Designing a minibinder against an EndoU domain-containing protein

The target, an EndoU domain-containing protein: MGHEGKARIGKITNAPNQHGVYTAKVEVFDKSSGTWVAKGRDSSFFPDSWNRQKVMSEIRGAYNNGTVSSDGKWSGISPSGVKIEGWLDKTGNINTAYPIHE

The starting binder, with 73 residues: MSNLFDLLEEMSVLEQQLKSALLEDFMEENPDKIPDGLKGDVPSEYFQAWMETEGDVEKVEERLEKFLEKKLS

Modelled complex:
């Protein structure tokens, strides 16, 4: 569990908070060493209880209630109270979204 | 190139989250490779590479680096 393609969730670095948001190291399989190697920083994850529809509606809600910086970084607060950030593409579409562990 | 919601129709939430985390790590570790004004384009190129290399992280990053090097030259 926790790996798609050659990436997986490694060490949990912050336990799920009141909303269920947690952080972990992401690991990739290094073909040269034959081992899983952690990437350099912690990454945040949406609550495991959120299905695809819930994730999408929370991201859209955060964006619609949020702001965009001049470099295309967007942020907002989702309907569940989760802070979400990401990048827009040149046409103004949401290209990435990740929750903030508070 | 597809936006985030199109990607979520094609891959699991977990898969998308893992790949997005790797992208953010790549961008943070390689600020000198990302020209001003390309931060919004890098996610699209990155996810396109994932779709085309069938999940090989090393090939994805290699393609992204070549894309960025071409834009810098």

The binder's first helix sets L4 and F5 against a hydrophobic patch formed by target M56, I59 and I94. Its second helix crosses strands carrying target I9, V26, F45 and W87. The third meets target K90 and N95, and the fourth reaches target V28. All structures and binding effects described here are computed, not measured.

Each design edits the reference, meaning the best design so far, and its edits carry forward only if it becomes the new reference.

1. What does S2D+V13L+G40M do to the starting binder? It is predicted to strengthen binding and becomes the reference. In helix 3, G40 offers only a backbone hydrogen bond to target N95, whereas methionine lies against target D71, G72 and K90 and bonds backbone to backbone with that lysine. L13 keeps target V55 but leaves target R52, and D2 stays peripheral. The added packing may help, though no edit is tested alone.

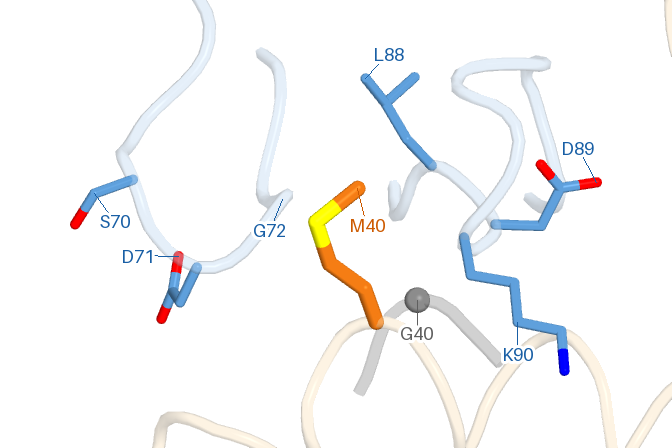
G40M beside target D71, G72 and K90, with the old residue in gray, the new in orange and the target's in blue. Throughout, dashed lines are the polar contacts of just the one model drawn; the discussion ignores those that don't recur across predictions.

2. How does L4T+M40N+D41Y+S44K fare? It is predicted to weaken binding sharply. T4 keeps the backbone hydrogen bond to target I94 but loses leucine's packing against target I59 and I94. In helix 3, N40 and K44 both give up hydrogen bonds to target K90, although Y41 now rests against it. Losses in two helices plausibly add up.

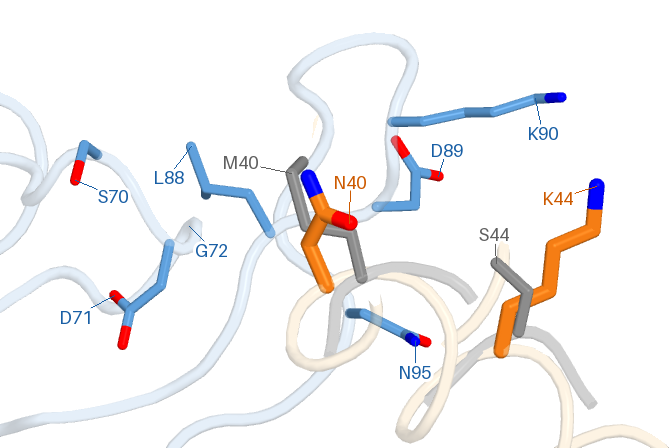
M40N and S44K near target D71, K90 and N95.

3. What happens with M11F+E29L+K39G? These edits are predicted to impair binding severely. In the reference, the backbone of loop residue M11 bonds to target R52, E29 pairs with target K39, and the binder's own K39 leans on target D71 and W87. The variant cannot be placed reliably, so its contacts are unknown. Removing two charged side chains and putting flexible glycine in a helix could both contribute.

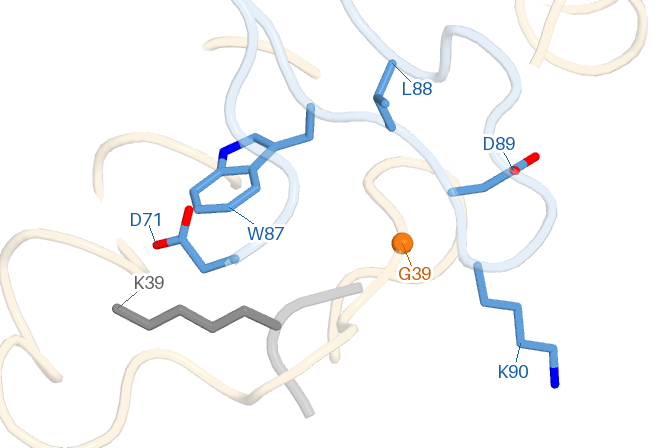
K39G, laid onto the reference's pose, near target D71 and W87.

4. What about L8Y+G55E+D56H? This design is predicted to weaken binding greatly. It replaces a helix 1 leucine touching target R52 and M56, a loop glycine near target G5 and K6, and an aspartate paired with target K31. No trustworthy arrangement of the complex emerges, so blaming the salt bridge or the loop's flexibility would be a guess.

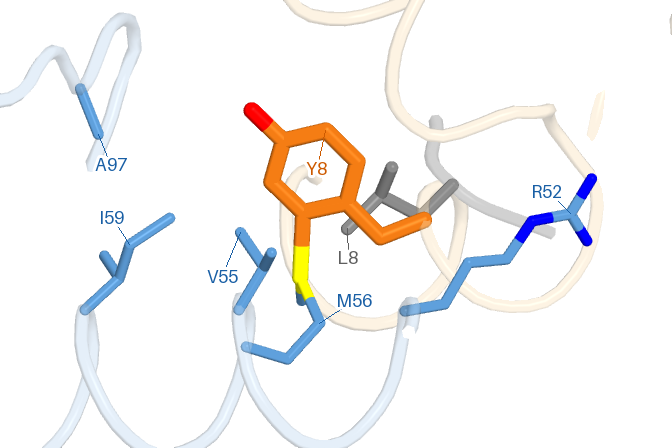
L8Y among target R52, V55 and M56.

5. Does A21L+P43L change anything? It is predicted to impair binding. In helix 2, L21 reaches target R41 where alanine only grazed the surface, while L43 in helix 3 keeps target W87 and adds target L88. The binder shifts, and Q17 loses its packing and hydrogen bond with target F46. The extra bulk may push helix 2 out of place.

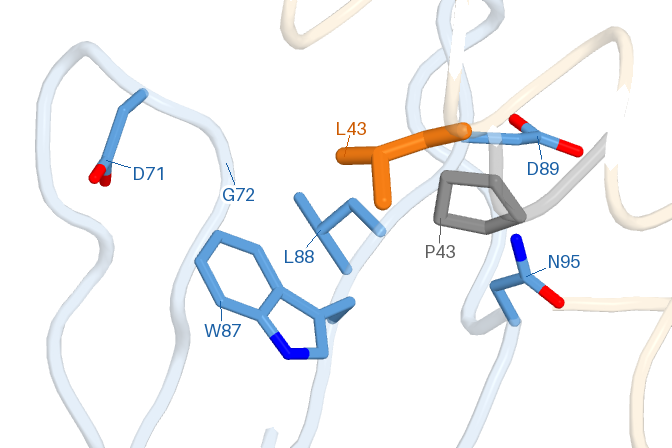
P43L beside target W87, L88 and N95.

6. Where does M1S+L4W+S20R+V57S lead? It is predicted to weaken binding. W4 retains leucine's contacts and adds target N95 and T96, and R20 stays on target T96. However, S57 in helix 4 loses valine's backbone bond to target G5 and most of its contact with target V28, while E24 loses a salt bridge to target K73. These losses may outweigh the tryptophan's wider reach.

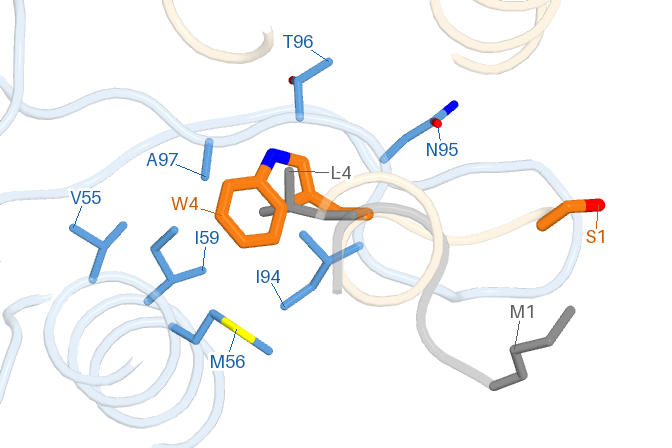
L4W and M1S with target I59, I94, N95 and T96.

7. What is the effect of L8Y+Q17E+E24Q? Predicted binding stays about the same. In helix 2, E17 preserves the contacts with target F45 and F46, and Q24 keeps hydrogen bonds to target W87 and Y98 without the salt bridge to target K73. Shape seems to matter more than charge at both. Y8 still touches target M56, suggesting that tyrosine alone does not explain design 4.

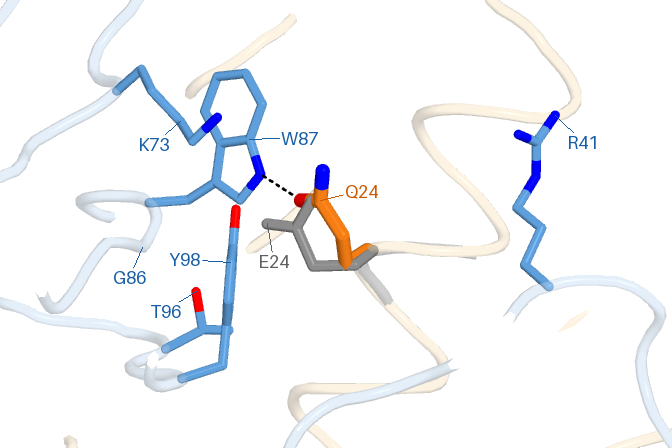
E24Q near target K73, W87 and Y98.

8. How does M1D+K19Q+D25L+M40S compare? It is predicted to leave binding essentially unchanged. Q19 drops lysine's hydrogen bonds to target N95, L25 loses a salt bridge to target K39, and S40 only brushes the loops that methionine covered. New contacts from L25 and E28 to target R41 may compensate, or the lost ones may matter little. Either reading cautions against crediting M40 alone for design 1.

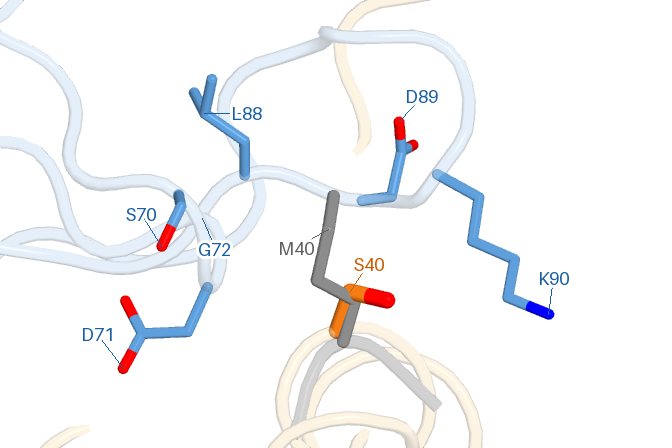
M40S beside target D71, L88 and K90.

9. What comes of S12R+K19Y+S20V? The combination is predicted to impair binding greatly. Beforehand, loop residue S12 sits near target R52, while in helix 2 K19 bonds to target N95 and S20 touches target T96. The variant has no dependable placement. Crowding by bulkier side chains is possible, but no new contacts are available to show it.

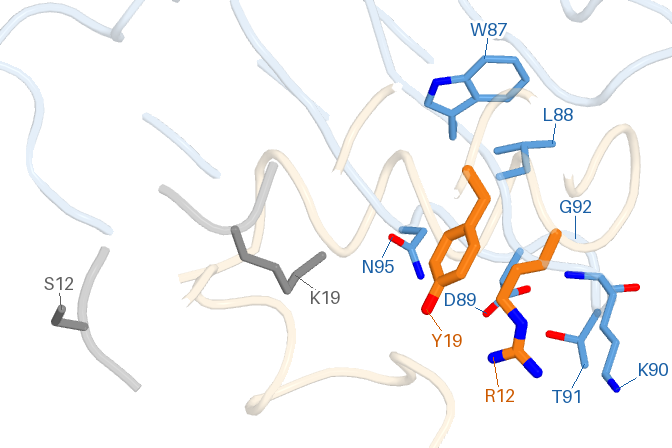
S12R and K19Y, laid onto the reference's pose, with target W87, K90 and N95.

10. And L4V+L13T? Binding is predicted to hold about steady. V4 still packs against target I94, although it loses the backbone bond there and the contact with target I59. T13, early in helix 2, touches target V55 as leucine did. A smaller aliphatic side chain appears sufficient at position 4.

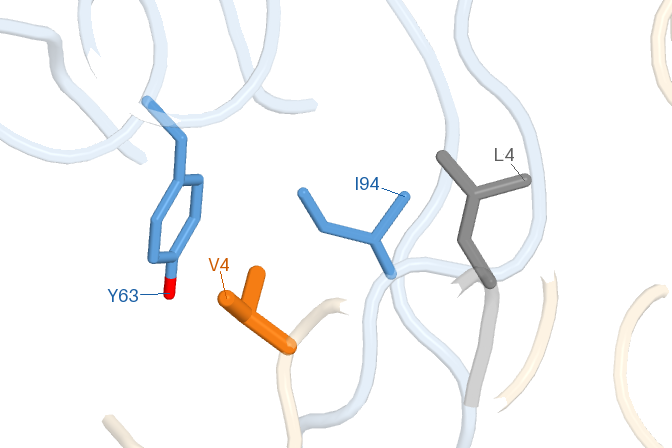
L4V near target Y63 and I94, with the reference laid onto the new pose.

11. What does M1Q+N3P+L14E+S20T bring? It is predicted to improve binding and becomes the reference. P3 trades asparagine's hydrogen bond to target D89 for packing across target D89, N93 and N95. Around it, Q1 gains a backbone bond to target N93, D2 bonds to target I94, and L4 reaches target N95 and T96. T20 moves from target T96 to Y98, and E14 stays on target I9. Proline suits the start of a helix and may organize this end, though its share is not isolated.

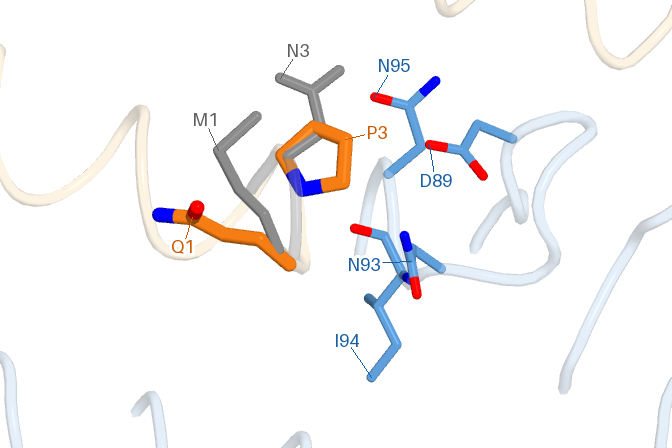
N3P and M1Q beside target D89, N93 and N95.

12. How does E14H+Q17V turn out? It is predicted to weaken binding severely. H14 keeps the contact with target I9. V17 still touches target F45 but loses both packing against target F46 and the hydrogen bond to its backbone. Valine's short, nonpolar side chain cannot make that bond, which the tolerated glutamate of design 7 kept, so Q17V is the likelier cause.

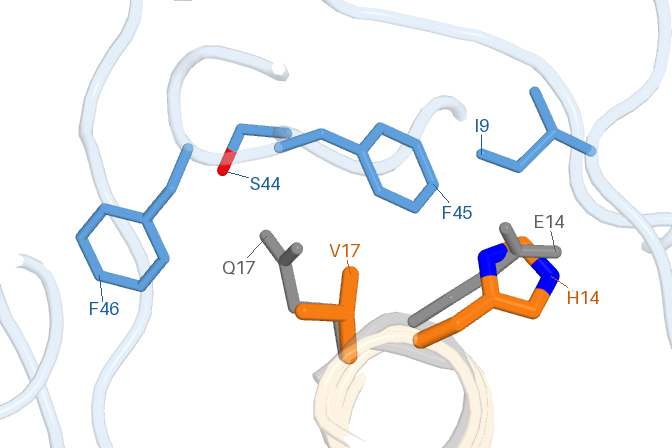
Q17V and E14H with target I9, F45 and F46.

13. What follows from L4I+K39R? Predicted binding hardly moves. I4 loses target I59 and N95 but keeps target I94, T96 and A97. In helix 3, R39 reproduces lysine's salt bridge with target D71 and its packing against target W87. Both edits conserve side-chain chemistry, which probably explains the tolerance.

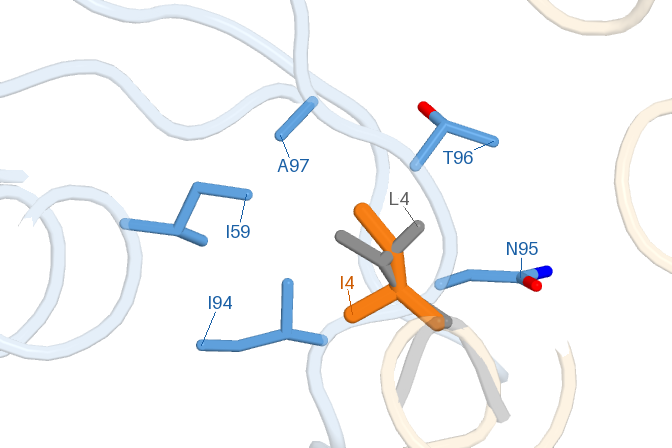
L4I among target I59, I94, T96 and A97.

14. What happens under D2S+L4H+M40F? This set is predicted to impair binding. S2 loses aspartate's salt bridge to target R60 and its bond to target I94, and H4 leaves the hydrophobic patch for target N93. F40 remains against target G72 and K90. The loosened N-terminal end, where P3 also sheds contacts, seems the more likely source.

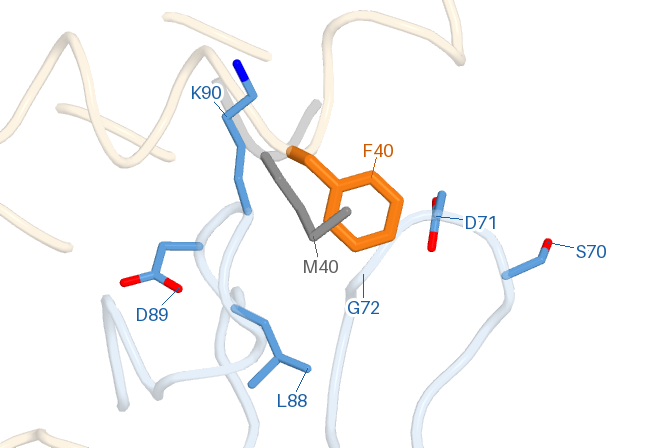
M40F near target D71, G72 and K90.

15. How does Q16F+M27F+M40L+D41T do? It is predicted to weaken binding. In helix 2, F16 finds new contacts with target T96 and A97, and F27 stays on target W87. In helix 3, L40 shifts its packing to target D71, while T41 loses aspartate's salt bridge to target K90. The added aromatic surface apparently fails to offset the other changes.

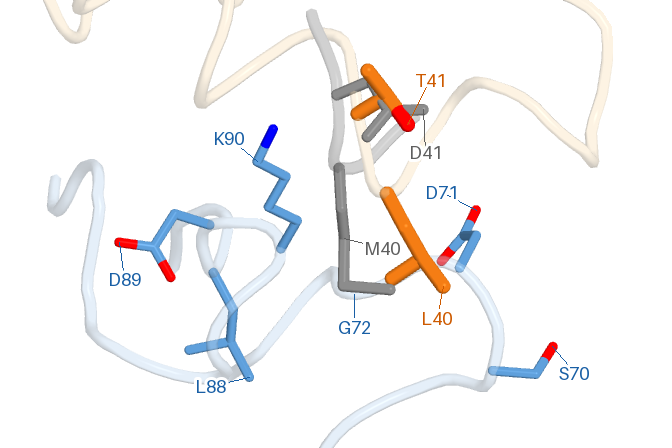
M40L and D41T beside target D71, L88 and K90.

16. What does D25N+E58A do? It is predicted to strengthen binding and becomes the reference. Neither edit adds a firm contact. N25 in helix 2 merely skims target K39, which aspartate packed against, and A58 in helix 4 removes a negative charge close to target D30. Relief of that repulsion is a reasonable explanation, though the edits are not separated.

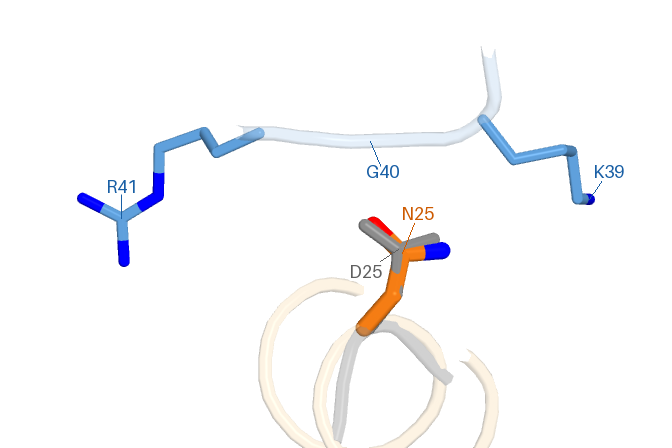
D25N near target K39, G40 and R41.

17. What is the result of M11F+L23F+V57A? It is predicted to impair binding sharply. F23 in helix 2 gains target W87, but F11 loses the loop's backbone bond to target R52. A57 keeps its backbone bond to target G5 yet no longer packs against target V28. Both designs containing M11F fare very poorly, and both that shrink V57 lose ground, so either edit could contribute.

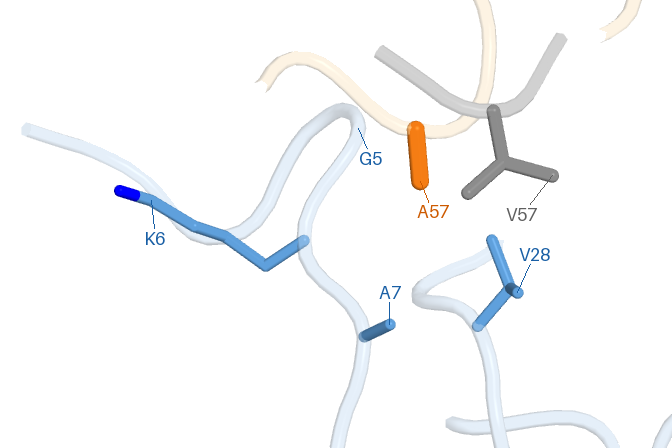
V57A beside target G5 and V28.

The best design overall is design 16, which carries S2D+V13L+G40M, M1Q+N3P+L14E+S20T and D25N+E58A. Together these edits are predicted to strengthen binding greatly over the start, with a confidently modelled interface.

Its sequence: QDPLFDLLEEMSLEEQQLKTALLENFMEENPDKIPDGLKMDVPSEYFQAWMETEGDVAKVEERLEKFLEKKLS

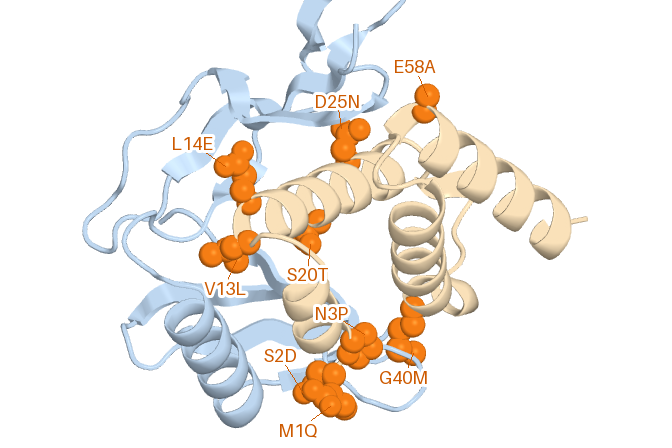
The whole final complex, with the target in pale blue, the binder in pale orange and side chains that differ from the start as orange spheres.

What does this target want from a binder? Because edits always come in groups, each preference is an inference. At the N-terminal end, the predictions favor D2 paired with target R60, P3 against target D89 and N93, and an aliphatic leucine, isoleucine or valine at position 4, beside F5 on the hydrophobic patch. In helix 2, they favor glutamine or glutamate at position 17 to bond with the backbone of target F46. The unedited L18 and L22 cover the strands around target V26, and glutamate or glutamine at position 24 bonds to target W87.

Further along, the predictions favor lysine or arginine at binder position 39 for target D71, aspartate at 41 for target K90, valine at 57 for target V28, and an uncharged residue at 58 near target D30. Methionine at 40 packs well but appears replaceable by serine. They argue against phenylalanine at 11, threonine or aromatic rings at 4, valine at 17, smaller side chains at 57, and added bulk at 21 and 43 together.